The binder covered a surface made of two helical stretches and the strand between them, where hydrophobic side chains lay among several arginines. This surface belonged to an SCP2 domain-containing protein from Solirubrobacterales, and the sequence used may represent one domain of it.

Target sequence: MEEESTLTEMPAGEQTTTMSPIDPQRMAELTADFFNSGATDQRIGERLALAQTTVHIHYSETAGVTLDLTKAPIHAEPDIVGQAEIQLYGTPELFIEMVQRKKQMAMAITRGELAYEGPVRKFLRIVPIMRSLDFSTWDELFQGNGNGSGPTA

The starting design was a 78-residue minibinder with two helices and a short intervening strand, joined by loops.

Starting sequence: MTAEERAGVELFYALERLVAELGPELDDVPVSFRQPRPSELAGRSPAEQAAMSRRFRRREEERLRLWQAVLARRRARR

Predicted starting complex, target first:
């Protein structure tokens, strides 16, 4: 008879990891760069400033971005600084999937993949503006699902 | 998708539409919540997980009541 000595393995099999994991700190830097450069487009910056709010996006326990949407030009920091009225929590991969319209925000919230805190009316005011933004420059950065050749040092 | 998940998605979209239509009438409604992440539930006792689930369910029920009140005011204006 056979002794069976199996290594206990924790299969993560449900993730379908077609997208390479994205470093949360790198995502925070990309997000801040996007909004700072996108805010120099006067039309986009003015639309975002209509939100009249402040946002923290937490990509991990330690990495995130701070958006000041209280005036044009808007400003973004690649760090969690100060306070913000709206707090969002989710992985970089989640936000990329939502930007690419591969995942519904409402479902992500319902399933706990995206957590948020703050006045719901202000959150719901920024959602359609965020959906109107052109993230096509990110398509090139993140089309390397498993490529691993993203902008790294 | 569970029936509860579908109901949550439908309520979210209904609220989004109402915020777009009613605007200022919702400005003073203090609705704020967060769903626990799977990582936040991991490692907690069954009693703590149950307590967290009750808090989130209560907040969803509060959101529903706010939406119902908004819908009732909308219908009264017709």
């Amino acid at each position: 008879m056979e002794e069976e000595s199996t290594l206990t393995e924790m299969p993560a099999g449900e993730q379908t990891t077609t997208m390479s994991p994205i470093d949360p700190q790198r995502m925070a830097e990309l997000t801040a760069d996007f909004f700072n450069s996108g805010a120099t487009d006067q039309r986009i910056g003015e639309r975002l400033a209509l939100a009249q709010t402040t946002v923290h996006i937490h990509y991990s326990e330690t990495a995130g971005v701070t958006l000041d949407l209280t005036k044009a030009p808007i400003h973004a920091e690649p760090d969690i600084v100060g306070q913000a009225e709206i707090q969002l929590y989710g992985t970089p991969e989640l936000f990329i999937e939502m930007v690419q319209r591969k995942k519904q925000m409402a479902m992500a919230i319902t399933r706990g993949e995206l957590a948020y805190e703050g006045p719901v009316r202000k959150f719901l005011r920024i959602v359609p503006i965020m959906r109107s933004l052109d993230f096509s420059t990110w398509d090139e950065l993140f089309q390397g699902n498993g490529n691993g050749s993203g902008p790294t040092a | 998708m569970t029936a509860e998940e579908r109901a949550g998605v439908e309520l979210f979209y209904a609220l989004e539409r109402l915020v777009a239509e009613l605007g200022p009438e919702l400005d003073d409604v203090p609705v704020s919540f967060r769903q626990p992440r799977p990582s936040e539930l991991a490692g907690r006792s069954p009693a703590e997980q149950a307590a967290m689930s009750r808090r989130f369910r209560r907040r969803e029920e509060e959101r529903l009541r706010l939406w119902q009140a908004v819908l009732a005011r909308r219908r009264a204006r017709r």

All structures and all effects on binding were computed predictions, and none was measured. Each trial made one or more replacements in the best design so far, and the variant was compared with that design.

Trial 1 combined Val9→Asp + Glu16→Asp + Gln35→Tyr. In the binder's first helix, Val9 had rested on target Ala106 and Met107, and Glu16 had grazed target Leu124, Val127 and Pro128. Gln35, in the strand, had brushed target Ile109 and Ala115. With these replacements, the predicted affinity fell, and the starting design was retained. The variant could not be placed reliably on the target. A charge at the hydrophobic contact of position 9 was a plausible cause, although it was not tested alone.

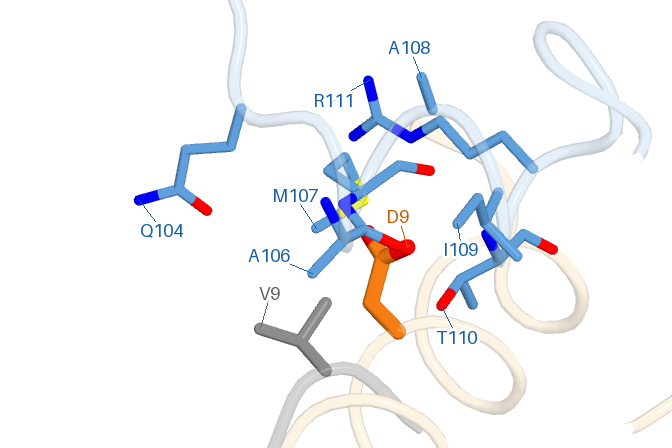
Val9→Asp overlaid on the earlier pose near target Ala106 and Met107, with the old side chain in gray, the new one in orange and target residues in blue. Here and below, any dashes link polar atoms that lie close in one sampled model; the discussion ignores those that don't recur across predictions.

Trial 2 made Ser32→Tyr in the strand, where serine had hydrogen-bonded to the backbone of target Gly118. The variant was predicted to bind far better and became the best design so far. Tyr32 lay against Gly118, binder Gln35 gained a hydrogen bond to the backbone of target Ile109, and binder Trp67 settled on target Arg121 and Leu124. A residue better suited to a strand than serine may have steadied this segment and helped seat the rest of the binder.

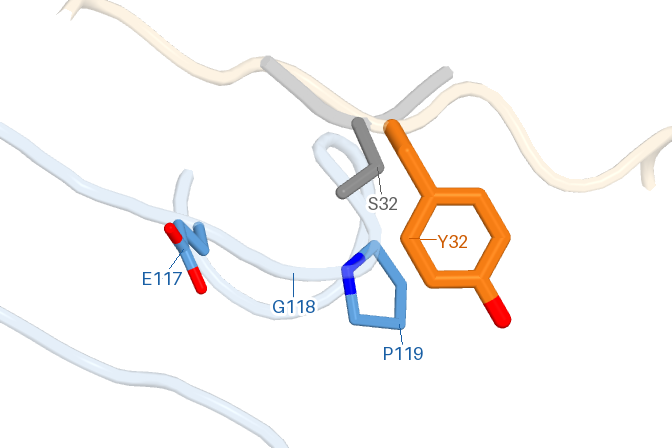
Ser32→Tyr beside target Glu117, Gly118 and Pro119.

Trial 3 introduced Val19→Trp in the first helix, where valine had contacted target Leu124 and Arg125. Upon this replacement, the complex was expected to form far less readily, and valine was kept. No dependable binding arrangement emerged, perhaps because the indole was too large for the space between the binder and target helices.

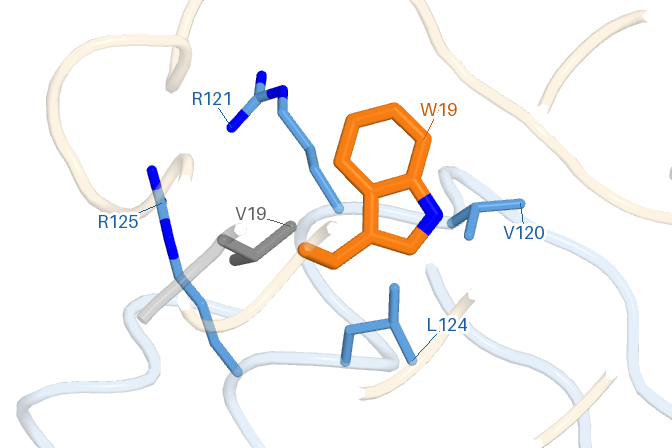
Val19→Trp overlaid on the earlier pose near target Arg121, Leu124 and Arg125.

Trial 4 tested Arg34→Phe in the strand, where arginine had lain against target Glu117 and formed a salt bridge with it. With phenylalanine, the computed affinity dropped, and the variant was set aside. The ring contacted target Ile109 and Tyr116 instead, while binder Trp67 lost touch with target Arg121. The new hydrophobic contacts apparently did not make up for the lost charge pair.

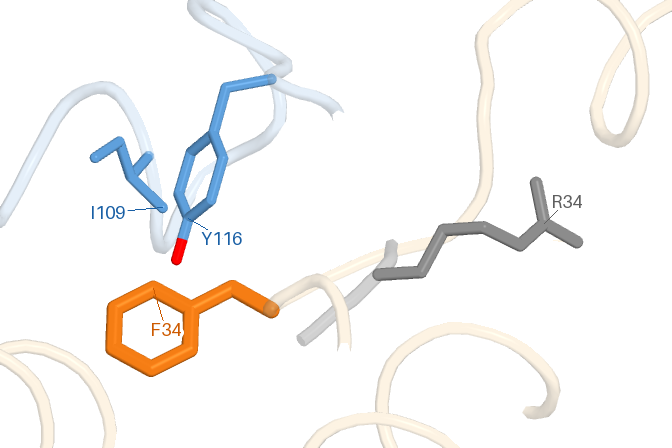
Arg34→Phe near target Ile109 and Tyr116, with the old binder overlaid on the new pose.

Trial 5 combined Tyr32→Thr + Gln35→Ser + Trp67→Tyr. Tyr32 had touched target Gly118, Gln35 had engaged target Ile109 and Ala115, and Trp67, in the second helix, had covered target Val120, Arg121 and Leu124. The variant was predicted to bind about equally well and was not adopted. Thr32 met target Gly118 and Pro119, and Ser35 hydrogen-bonded to the backbone of target Tyr116, but Tyr67 only skimmed Arg121. Gains along the strand may have offset the reduced packing at position 67.

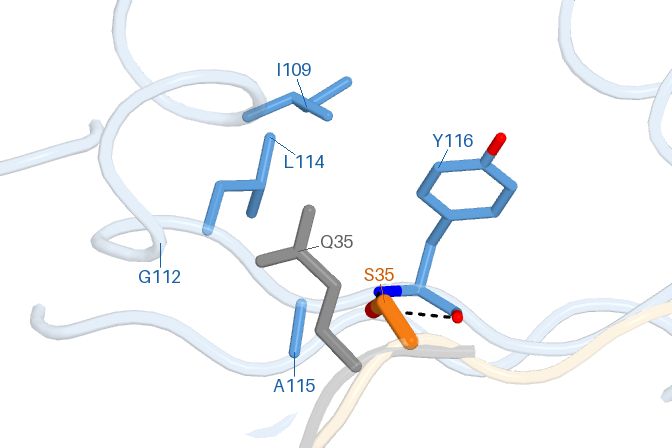
Gln35→Ser near target Ile109, Ala115 and Tyr116.

Trial 6 made Leu15→His in the first helix, where leucine had only glancing contact with target Leu124. Upon this change, the modelled complex formed far less readily, and leucine stayed. The binder had no well-defined position on the target. So marginal a contact did not explain the loss, although leucine may have supported the binder's own hydrophobic packing.

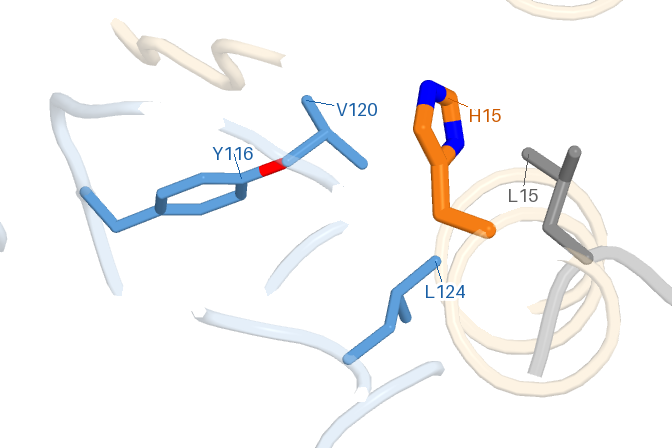
Leu15→His overlaid on the earlier pose near target Tyr116, Val120 and Leu124.

Trial 7 introduced Val31→Asp in the loop before the strand, where valine had touched target Val120 and shared a backbone hydrogen bond with it. With aspartate, the predicted affinity rose, and the replacement was carried forward. Asp31 kept that bond, added hydrogen bonds to the backbone of target Val120 and Arg121, and formed a salt bridge with Arg121, as did binder Asp27. A carboxylate probably suited this site because the start of a helix offers exposed backbone amides, here beside a positive side chain.

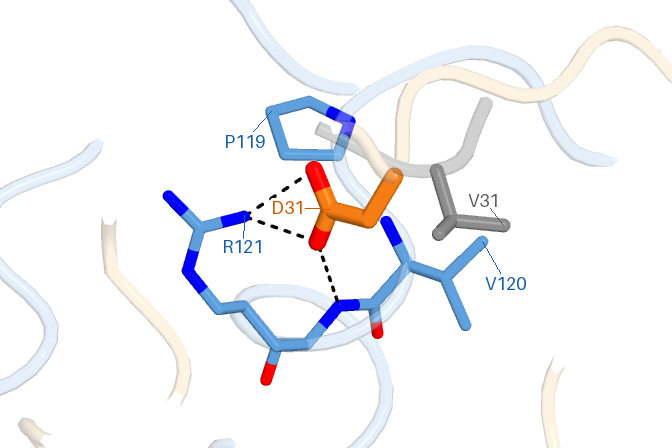
Val31→Asp beside target Pro119, Val120 and Arg121.

Trial 8 tested Glu16→Asn in the first helix, where glutamate had formed a salt bridge with target Arg131. The variant was expected to bind worse and was dropped. Asn16 rested on target Leu124, and binder Phe12 lost contact with target Phe123 and Val127. The shorter, neutral side chain presumably lacked both the reach and the charge to hold Arg131.

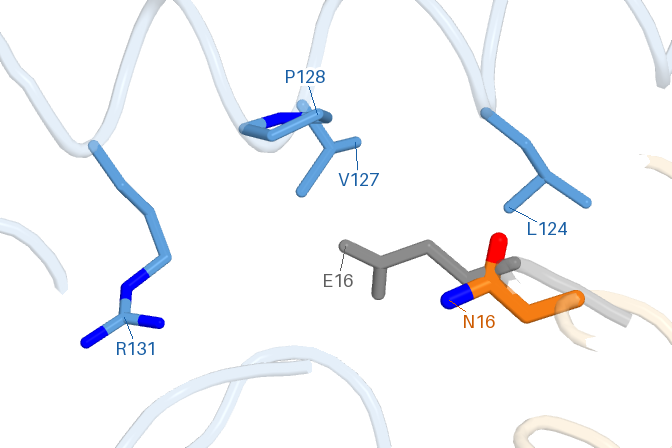
Glu16→Asn near target Leu124, Val127, Pro128 and Arg131.

Trial 9 combined Gly23→Ala + Asp27→Asn + Tyr32→Leu. In the loop after the first helix, Gly23 had grazed target Arg125 and Asp27 had paired with target Arg121. Tyr32 had lain over target Glu117 and Gly118, hydrogen-bonding to the former. Upon these replacements, the complex was predicted to form far less readily, and none was kept. No reliable placement was found. Reduced loop flexibility, the missing charge or altered strand packing could each have contributed.

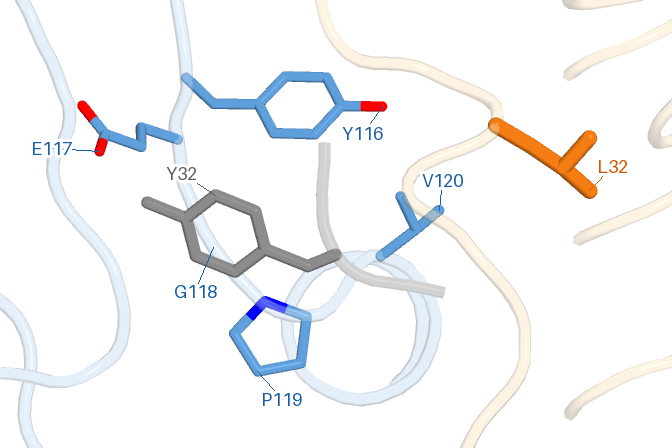
Tyr32→Leu overlaid on the earlier pose near target Glu117, Gly118 and Pro119.

Trial 10 made Phe12→Arg in the first helix, where the ring had nestled among target Ala106, Ile109, Phe123, Leu124 and Val127. With arginine, the computed affinity fell sharply, and phenylalanine was retained. Arg12 reached only Ala106 and Ile109, and binder Asp31 lost its salt bridge to target Arg121. A charged group was probably a poor match for the hydrophobic patch between the target's helices.

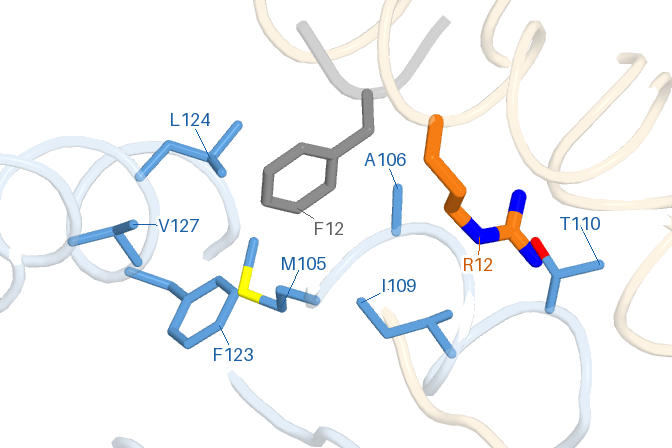
Phe12→Arg among target Ala106, Ile109, Phe123, Leu124 and Val127.

Trial 11 examined Tyr32→Thr alone, where tyrosine had contacted target Glu117 and Gly118. The variant was predicted to bind about as well, so tyrosine remained. Thr32 still touched Gly118 but made no hydrogen bond to Glu117. Since tyrosine and threonine both favor strands, conformation may have mattered more here than the ring.

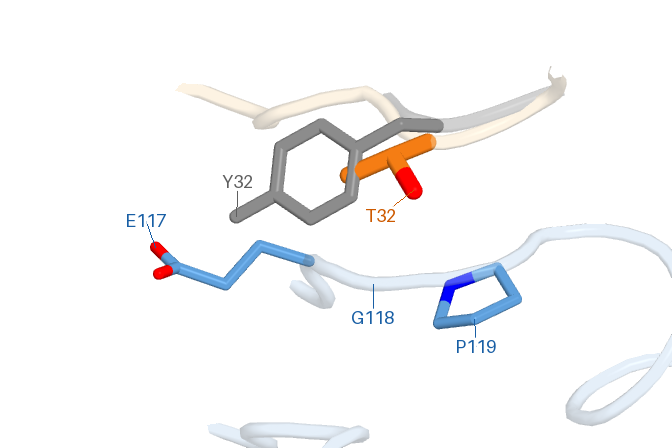
Tyr32→Thr beside target Glu117, Gly118 and Pro119.

Trial 12 introduced Asp31→Tyr, where aspartate had bonded to the backbone of target Val120 and Arg121 and paired with the latter's charge. Upon this replacement, the modelled complex formed much less readily, and aspartate was kept. Tyr31 merely leaned on Val120, without even the backbone hydrogen bond that valine had made. The bulky ring probably displaced the loop in addition to removing its charge at this site.

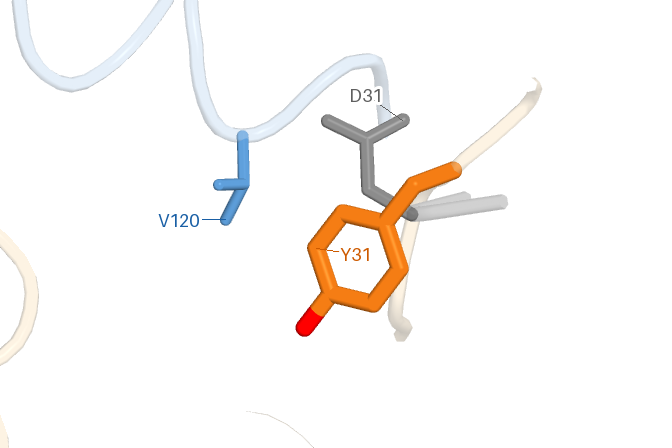
Asp31→Tyr near target Val120, with the old binder overlaid on the new pose.

Trial 13 combined Phe12→Gly + Leu15→Phe + Tyr32→Phe. Phe12 had occupied the target's hydrophobic patch, Leu15 had brushed target Leu124, and Tyr32 had hydrogen-bonded to target Glu117. With these replacements, the predicted affinity fell steeply, and the variant was discarded. Its position on the target was uncertain. Glycine could have vacated the patch and weakened the helix, but its effect was not separable from those of the other changes.

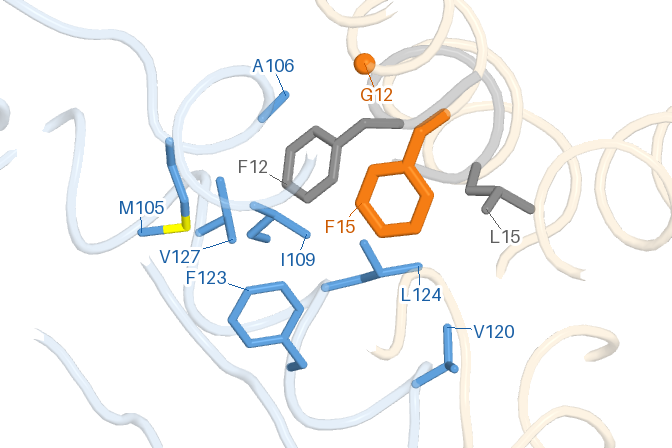
Phe12→Gly + Leu15→Phe near target Ala106, Ile109, Phe123 and Leu124.

Trial 14 tested Ser53→Leu in the second helix, where serine had made no consistent contact with the target. The variant was expected to bind far better and became the best design so far. Leu53 lay against target Arg111 and Gly112, while binder Glu5 gained contact with target Thr110 and binder Arg37 formed a salt bridge with target Glu117. Leucine probably extended the interface by covering a helix end that serine had been too short to reach.

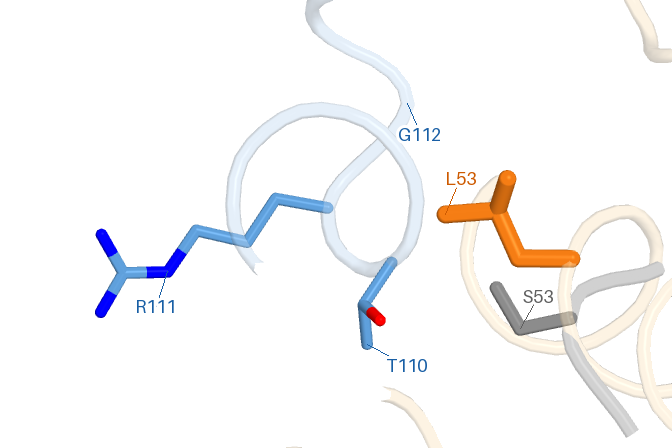
Ser53→Leu beside target Thr110, Arg111 and Gly112.

Trial 15 combined Tyr13→Phe + Arg63→Ile + Trp67→Tyr. In the first helix, Tyr13 had touched target Gln104 and Ala106, hydrogen-bonding to the former. In the second, Arg63 had met target Val120, and Trp67 had covered target Val120, Arg121 and Leu124. Upon these replacements, the complex was predicted to form more readily, and all three were carried forward. Phe13 kept the packing without the hydrogen bond, Ile63 and Tyr67 both rested on Val120, and Tyr67 bonded to the backbone of Arg121. A more hydrophobic setting for Val120 may have helped, but no single replacement could be credited.

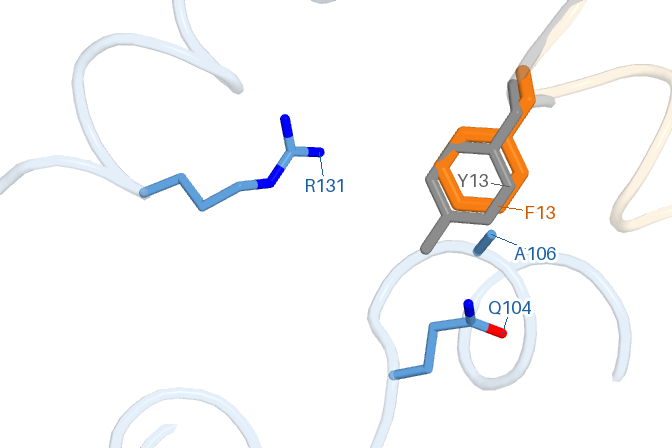
Tyr13→Phe near target Gln104, Ala106 and Arg131.

Trial 16 made Phe33→Leu in the strand, where phenylalanine had contacted target Tyr116 and Val120 and shared a backbone hydrogen bond with target Gly118. With leucine, the computed affinity stayed about where it was, and phenylalanine was retained. Leu33 lost Tyr116 but preserved the other interactions, suggesting that backbone pairing and a hydrophobic side chain were sufficient.

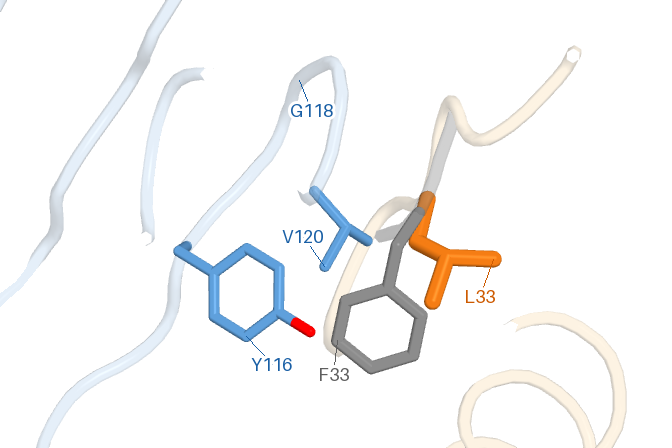
Phe33→Leu beside target Tyr116, Gly118 and Val120.

Trial 17 introduced Arg37→Glu in the loop after the strand, where arginine had lain against target Tyr89 and hydrogen-bonded to it. The variant was predicted to bind about equally well and was not adopted. Glu37 still touched Tyr89 without the bond, so the charge at this position appeared to matter little.

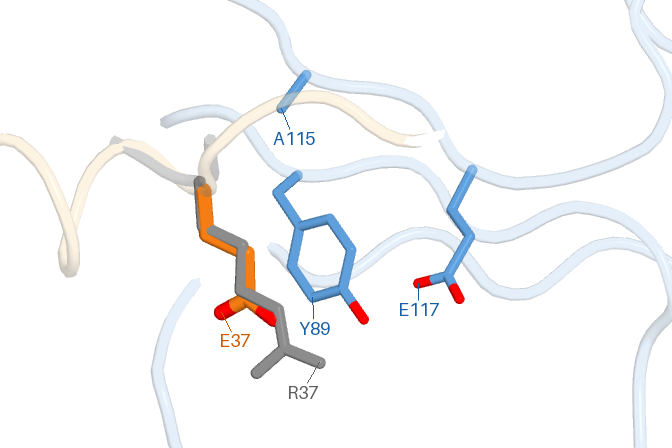
Arg37→Glu near target Tyr89, Ala115 and Glu117.

Trial 18 tested Leu26→Ile in the loop after the first helix, where leucine had rested on target Arg121. Upon this change, the modelled complex formed about as readily, and leucine stayed. Ile26 made the same contact, which suggested that the branching of the side chain was unimportant.

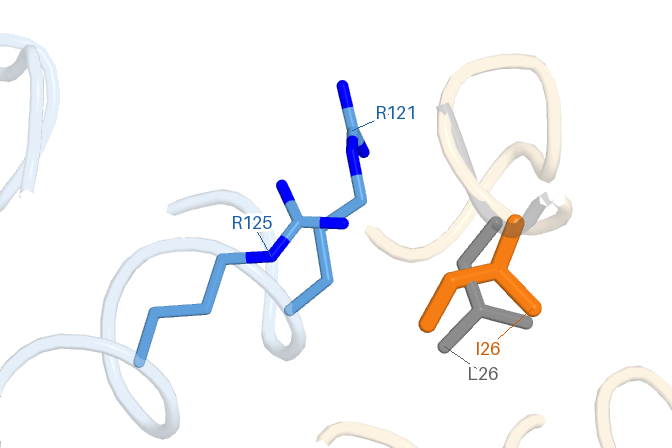
Leu26→Ile near target Arg121 and Arg125.

The best design overall was that of trial 15, which carried Tyr13→Phe + Val31→Asp + Ser32→Tyr + Ser53→Leu + Arg63→Ile + Trp67→Tyr. It was predicted to bind far better than the starting design, with a confidently modelled interface.

Final sequence: MTAEERAGVELFFALERLVAELGPELDDVPDYFRQPRPSELAGRSPAEQAAMLRRFRRREEEILRLYQAVLARRRARR

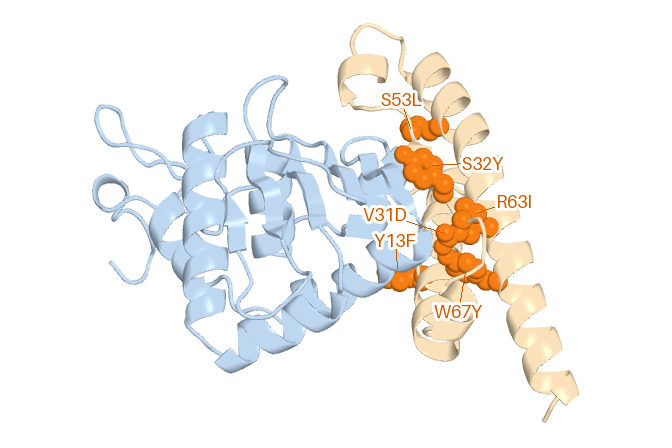
The whole final complex, with the target in pale blue, the binder in pale orange and side chains that differ from the start as orange spheres.

Taken together, the predictions favored a binder that paired its strand with target Tyr116 to Val120 and covered the neighboring helices with hydrophobic side chains. On the binder, this meant phenylalanine at 12 for the patch around target Ile109 and Leu124, leucine at 15, a compact valine at 19, and leucine at 53 against target Arg111 and Gly112. Binder Phe13, Ile63 and Tyr67 were favored as a set. The preferred polar residues were aspartate at 31 for target Arg121 and the adjoining backbone, glutamate at 16 for target Arg131, and arginine at 34 beside target Glu117, although that last salt bridge was absent from the final model. The binder accepted tyrosine or threonine at 32, phenylalanine or leucine at 33, leucine or isoleucine at 26, and either charge at 37. The predictions argued against charged or polar residues at 12 and 15, large aromatic rings at 19, 31 and 34, a short neutral side chain at 16, and serine at 32 or 53.